# Recognizing a mixed surface on a DUF2191 protein

A surface that interleaves hydrocarbon with charge poses a problem for any binder: covering the nonpolar side chains also means taking water from their polar neighbours. The DUF2191 domain-containing protein from Actinomycetota presents such a site, formed by helices and a short loop. Its partner here is a helical minibinder of 94 residues.

Target sequence: MTTLERELLIHYDREIVQRICSKYGFSPMKALESFIRSQTYAMLRDPELAMTEFSPAGIFDMWEVEQITGDPRDSLYLRRDEVDA

Starting binder sequence: MSLREKIEKAEAKLDSVENKIKNSNMDEKEAKEYKKELAKIQDKLMLAGREFLLLEEDEKDEEIEKDIEEALEDVMDLLNAFDKILDEKYGAAQ

Predicted structure:
């Protein structure tokens, strides 16, 4: 467990919670719970996926898509071939 | 340190920064330093919130959750308002 990884996750916690609260009106604790329990967060934590290179906007899009479809991989950032069709 | 103690420490730091902001003719460098301090307080409260959410259900004290929630709301509101104050005082050449 690295200090850098921990600080990167805190960065995403702050950025994503702010976006959820601003756009959807969740309380901070509800937004935090929704994020850290999401599949999006599980992917962010997976070191083999290198998701920490994604911007907070990209991670937030994945979280939003997950709320709609149940699968963050339906995000346009991850389904380029379907977007181009 | 207990979760309650972590929250109380963060709340004390938040109160201290709020007083300094209200009672200070701070320059732009000081203002940016206060914003960084507020962001650190927010990070501590987010960590406390994460700790709370991982507790067993029978350990989840609603008063602790409410305290974290209110402190997070306060610091996030202050950070947003501070960005506006900083722009008005220093970004547009008051």
């Amino acid at each position: 467990m690295t200090t850098l990884e921990r600080e990167l996750l805190i960065h995403y916690d702050r950025e994503i919670v702010q976006r959820i609260c601003s756009k959807y009106g969740f309380s901070p604790m509800k937004a935090l719970e929704s994020f850290i329990r999401s599949q999006t967060y599980a992917m962010l934590r997976d070191p083999e996926l290198a998701m920490t290179e994604f911007s907070p906007a990209g991670i937030f899009d994945m979280w939003e898509v997950e709320q709609i479809t149940g699968d963050p991989r339906d995000s346009l950032y991850l389904r380029r071939d379907e977007v181009d069709a | 340190m207990s979760l309650r103690e972590k929250i109380e420490k963060a709340e004390a730091k938040l109160d201290s920064v709020e007083n300094k902001i209200k009672n200070s003719n701070m320059d732009e460098k000081e203002a940016k330093e206060y914003k960084k301090e507020l962001a650190k307080i927010q990070d501590k409260l987010m960590l406390a919130g994460r700790e709370f959410l991982l507790l067993e259900e029978d350990e989840k004290d609603e008063e602790i959750e409410k305290d974290i929630e209110e402190a997070l709301e306060d610091v996030m509101d202050l950070l947003n308002a501070f960005d506006k104050i900083l722009d008005e005082k220093y970004g547009a050449a008051q």

All structures and outcomes here are computed, with each verdict resting on a modelled interface rather than an experiment.

At the start, binder helix 2 runs past target I10, D13, R14 and V17 and on to M29, L32, E33 and I36. Binder helix 3 meets target Q18, S27, P28 and M29. Each variant is made from the best design so far and compared with it.

## The middle of helix 2 and its neighbours

Judged against the starting design, M46R with E73D is predicted to confer no change in binding. In helix 2, the arginine trades methionine's contact with target V17 for R14 and L32, and lies against target D13 without forming a salt bridge. In helix 3, the shorter D73 only grazes target P28, and binder E69 loses its hydrogen bonds. Gains and losses may cancel, and neither swap is kept.

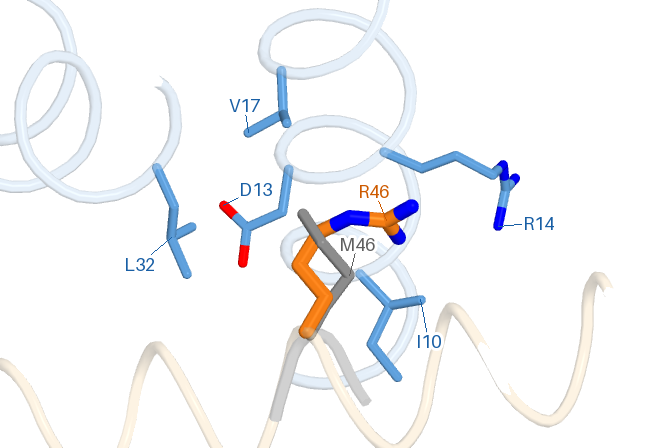
M46R beside target I10, D13, R14, V17 and L32, with the old side chain gray, the new one orange and target residues blue. Throughout, dashed lines are the polar contacts of just the one model drawn; the text follows the consensus of the predictions, so the two can differ.

The variant with D43Q, E69Q, M76F and N80H behaves in the model as a weaker binder. Neutral Q43 gives up the salt bridge to target R14. Q69 keeps a hydrogen bond to target S27 but loses the one to the M29 backbone, F76 loses target P28, and H80 finds no lasting partner. Any of these could contribute, and the starting design stays.

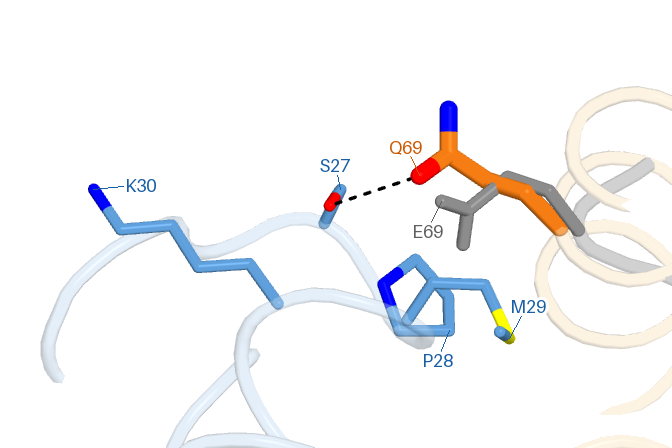
E69Q beside target S27, P28, M29 and K30.

The combination Q42L, R50E, M76I and N80T is likely a wash. Binder R50 forms a salt bridge with target D13 and a hydrogen bond with Y41. Glutamate loses both and sets like charges together, though it touches target L32 and I36. L42 adds target Q18, I76 loses it, and T80 stays clear. Either the arginine's polar bonds are worth little or other changes compensate. The set is dropped.

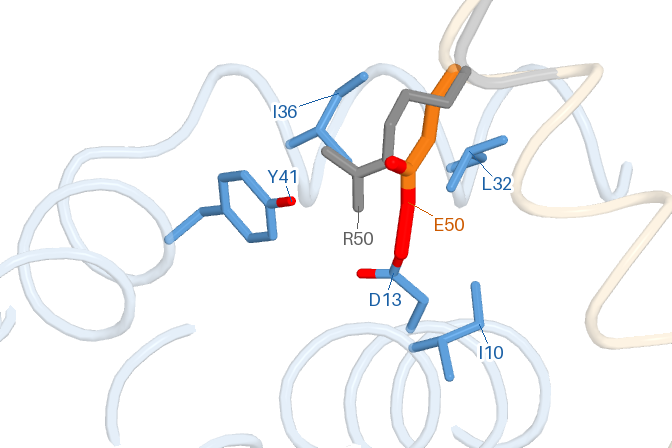
R50E beside target I10, D13, L32, I36 and Y41.

Compared with the starting design, M46L is predicted to confer improved binding. Methionine rests against target D13 and V17, whereas leucine also reaches I10, R14 and L32, and binder M76 now meets V17 too. A compact, branched hydrocarbon appears to fit this hollow better than the flexible chain of methionine or arginine. This variant becomes the best design so far.

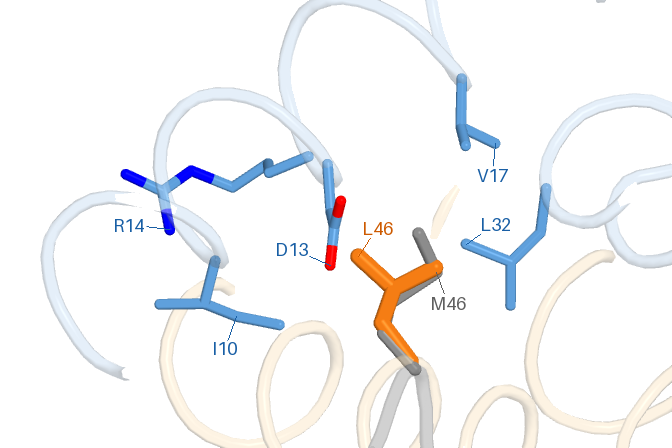
M46L among target I10, D13, R14, V17 and L32.

## The surface around target M29

Variant L53F is modelled as a binder equivalent to the best design so far. The ring, on helix 2, keeps leucine's contacts with target M29, L32 and E33 and adds I36. However, a backbone hydrogen bond to target R37 disappears, as does the bond from binder N80 to target Q18. The patch evidently has room for an aromatic group without rewarding it here, so leucine stays.

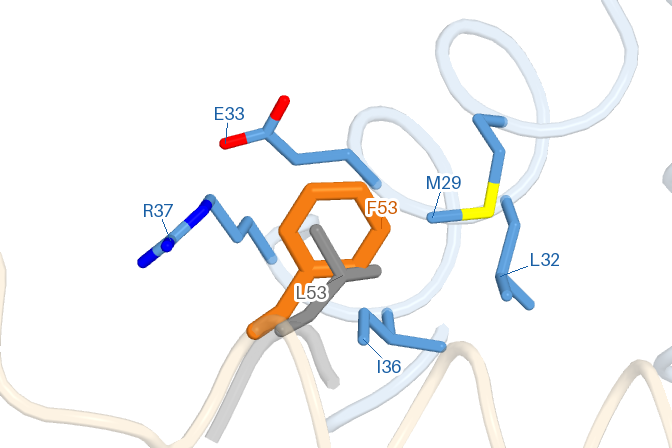
L53F beside target M29, L32, E33, I36 and R37.

Together, L46A, F52K, I68L and E69V are likely a major setback. The model cannot place this binder with confidence, so its new contacts are unknown. Alanine removes most of the side chain lying against target V17 and L32, and valine cannot make E69's hydrogen bonds to target S27 and the M29 backbone. The other swaps alter residues beside target M29. No single cause can be assigned, and all are discarded.

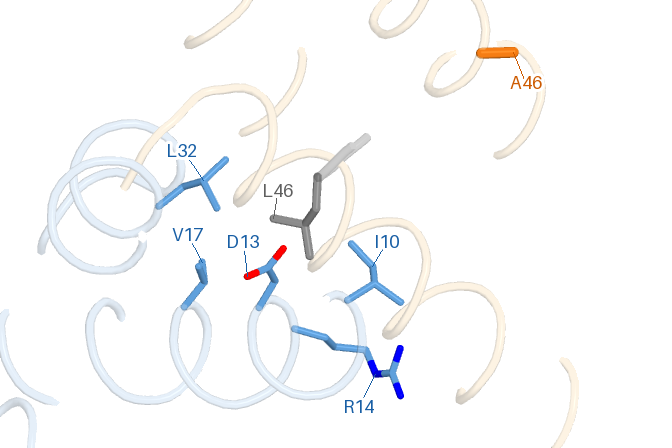
L46A, laid onto the earlier design's pose, with target I10, D13, R14, V17 and L32.

Against the best design so far, F52Y is predicted to leave binding unchanged. Both rings merely brush target M29 from the edge of helix 2, and the added hydroxyl finds no partner on the target. Phenylalanine remains.

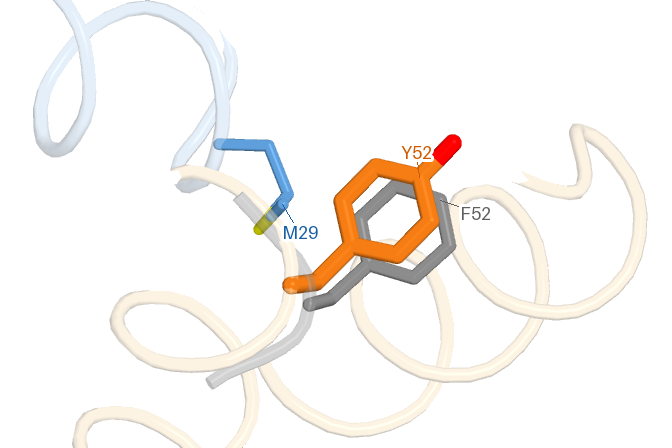
F52Y near target M29.

## The rim and the S27 loop

The variant with N25K, Q42G, D67A and E69D behaves computationally as an equivalent binder. Binder positions 25, in a loop, and 67, in helix 3, stay off the target before and after. Glycine removes Q42's contact with target R14, while D69 preserves the hydrogen bonds to target S27 and the M29 backbone. The main interactions survive, which probably explains the tie. Nothing is carried forward.

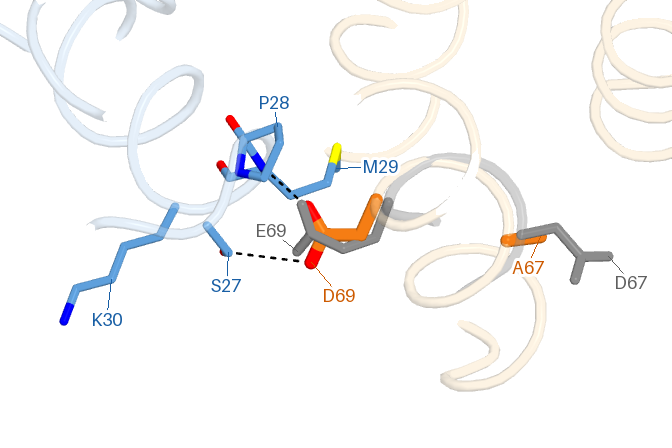
E69D and D67A, with target S27, P28, M29 and K30.

Q42A alone is likely a wash. Alanine scarcely reaches target R14, but binder A39, a helical turn away, now leans against it. Along with the leucine and glycine variants, this suggests that the glutamine is dispensable, though it stays for now.

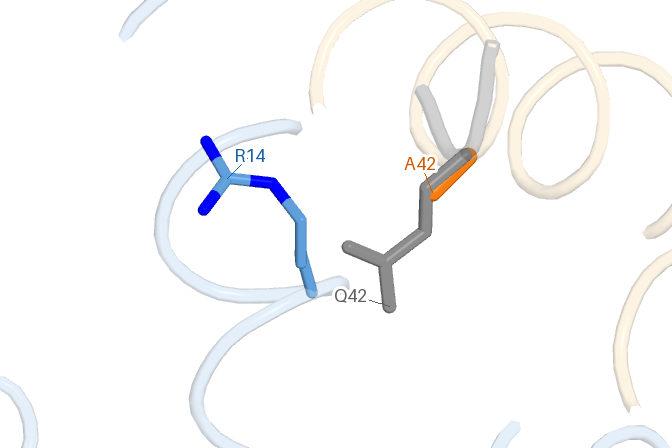
Q42A beside target R14.

Relative to the best design so far, I7V confers no predicted change in binding. The position lies in binder helix 1, where neither side chain engages the target. Removing a methyl group there appears to matter little, and the swap is not kept.

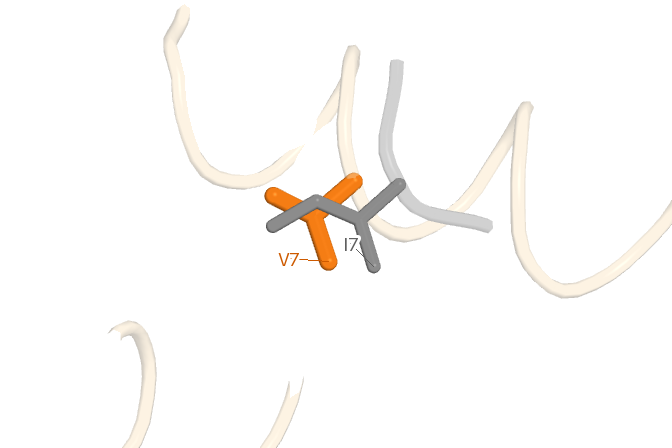
I7V, with no target residue close enough to be drawn.

Variant F52A is also modelled as an equivalent binder. Removing the ring ends its faint contact with target M29, while binder L54 gains one with target I36. Since phenylalanine, tyrosine and alanine fare alike, position 52 seems to bear little load. The best design so far stands.

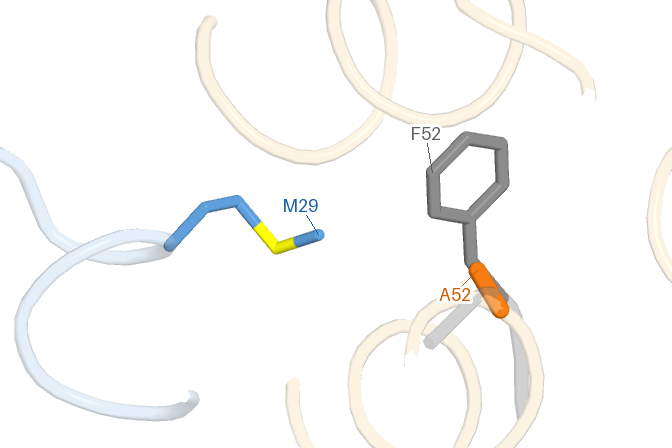
F52A near target M29.

E69D on its own is likely neutral. Aspartate, like glutamate, hydrogen-bonds to target S27 and the M29 backbone and lies against M29. A backbone NH near the start of a helix often lacks an internal partner, and either carboxylate can apparently serve it. Glutamate is retained.

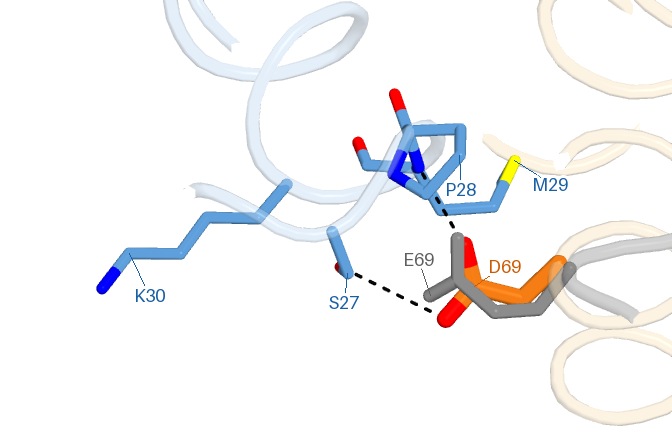
E69D beside target S27, P28, M29 and K30.

Judged against the best design so far, A39V, Q42A, D43N and E69N together confer improved predicted binding. V39 reaches target R14, which A42 now only skims. N43 replaces the salt bridge to R14 with a hydrogen bond and stays against target I10. N69 keeps the bond to the target M29 backbone, loses S27 and gains contact with P28.

Short amides can hydrogen-bond without the cost of stripping water from a charge, and valine adds nonpolar cover for the arginine's stem. Either could help, but only Q42A has been tried alone, to no clear effect. All these swaps are carried forward.

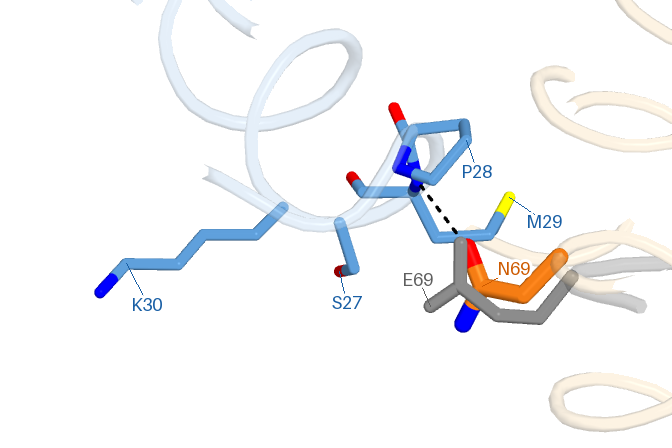
E69N beside target S27, P28, M29 and K30.

## The face shared by helices 2 and 3

The variant with R50L, K60S, N69R and N80Q behaves in the model as a compromised binder. L50 touches target L32 and I36 but gives up D13 and Y41. S60, in a binder loop, removes a positive charge near target R37, which should be benign. R69 loses the hydrogen bond to the target M29 backbone, and Q80 loses the one to Q18. The missing bonds may explain the decline, but their shares cannot be separated. The set is dropped.

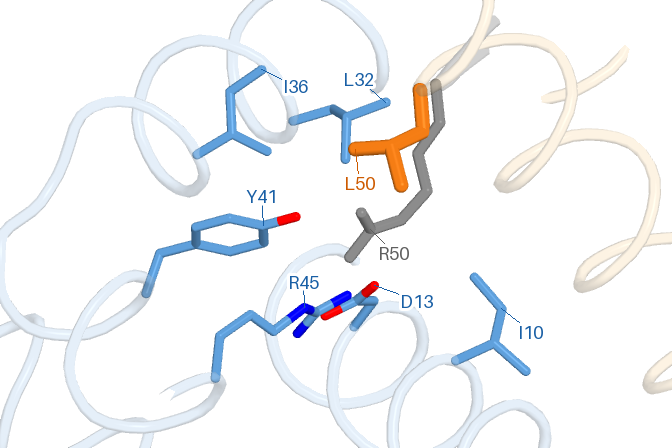
R50L beside target I10, D13, L32, I36, Y41 and R45.

I68R is likely a setback. Isoleucine, on helix 3, sits against target M29, whereas arginine hardly reaches it, and binder F52 and E65 lose their contacts with that methionine as well. A long, charged side chain seems to disrupt the nonpolar surroundings of M29. Isoleucine stays.

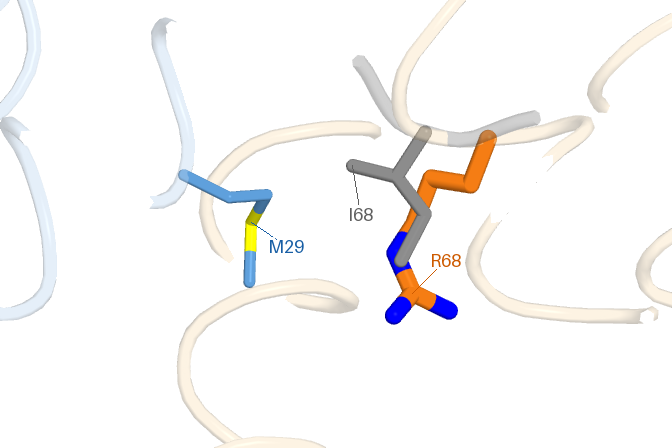
I68R beside target M29.

Compared with the best design so far, G49K, L53Y, E65K and E73W are predicted to confer greatly diminished binding. No reliable docking emerges, so only the old contacts offer clues. Binder G49 lies close to target M29 and L32, where lysine may not fit, and tyrosine brings a hydroxyl to L53's largely nonpolar patch. The other swaps change residues resting on target M29 and P28. Crowding is plausible but unproven, and none is kept.

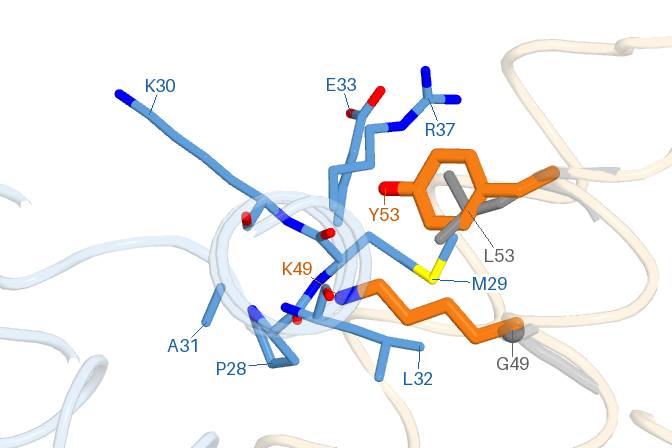
L53Y and G49K, laid onto the earlier design's pose, with target P28, M29, K30, A31, L32, E33 and R37.

Variant M76L is modelled as an equivalent binder. On helix 3, methionine's contact with target V17 gives way to a backbone hydrogen bond with Q18, and binder L53 loses target I36. The swap that helps at position 46 brings no net gain here, so methionine remains.

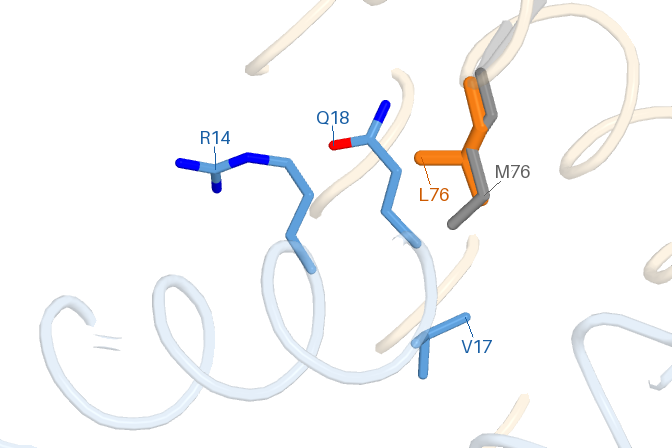
M76L beside target R14, V17 and Q18.

R50I with L53F is likely an improvement. Isoleucine gives up arginine's contacts with target D13, I36 and Y41 and settles against L32. F53 covers the same target residues as leucine: M29, L32, E33 and I36. Binder N69 gains a hydrogen bond to target S27, and binder M76 returns to P28.

A more continuous nonpolar face may outweigh the lost salt bridge. Yet L53F alone makes no difference in an earlier design, and R50L belongs to a weaker variant, so the gain may depend on the pairing or its surroundings. Both swaps are kept.

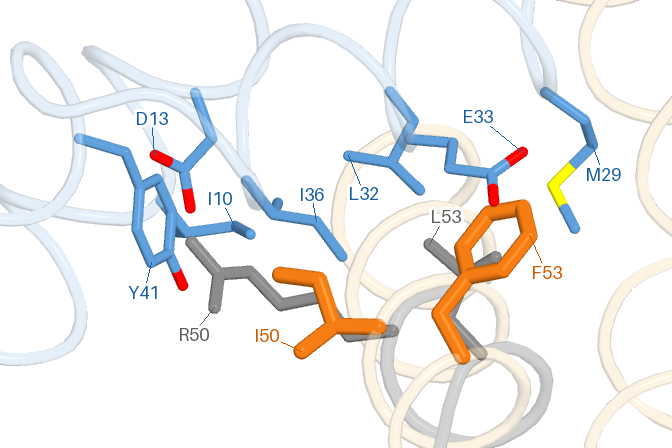
L53F and R50I, with target I10, D13, M29, L32, E33, I36 and Y41.

## The assembled interface

The best design overall carries A39V, Q42A, D43N, M46L, R50I, L53F and E69N. Its predicted binding is far better than that of the starting design, and its interface is modelled with confidence.

Final binder sequence: MSLREKIEKAEAKLDSVENKIKNSNMDEKEAKEYKKELVKIANKLLLAGIEFFLLEEDEKDEEIEKDINEALEDVMDLLNAFDKILDEKYGAAQ

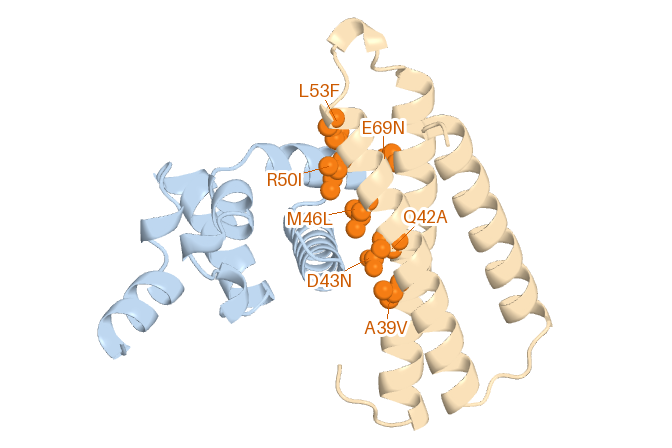
The final complex, with the target pale blue, the binder pale orange and side chains that differ from the start as orange spheres.

The predictions favor a nonpolar stripe along binder helix 2. Leucine at 46, against target V17 and L32, has the clearest support. I50 and F53 extend the stripe over target L32, M29 and I36, with evidence only as a pair. On helix 3, position 68 is best left as a hydrophobic partner for target M29, while L72 and M76 cover target P28 and V17.

At the margins, the predictions favor a short hydrogen-bond acceptor at binder 69, facing target S27 and the M29 backbone. Asparagine, aspartate and glutamate all serve, and every variant with another residue there fares worse, though always alongside other swaps. V39 and N43 together suit target R14. Salt bridges to target D13 and R14 appear optional, and binder positions 42 and 52 are tolerant.

The predictions argue against arginine at binder 68. More tentatively, they also argue against shrinking position 46, removing the acceptor at 69, and crowding target M29 and L32 with bulky polar groups at 49 and 53.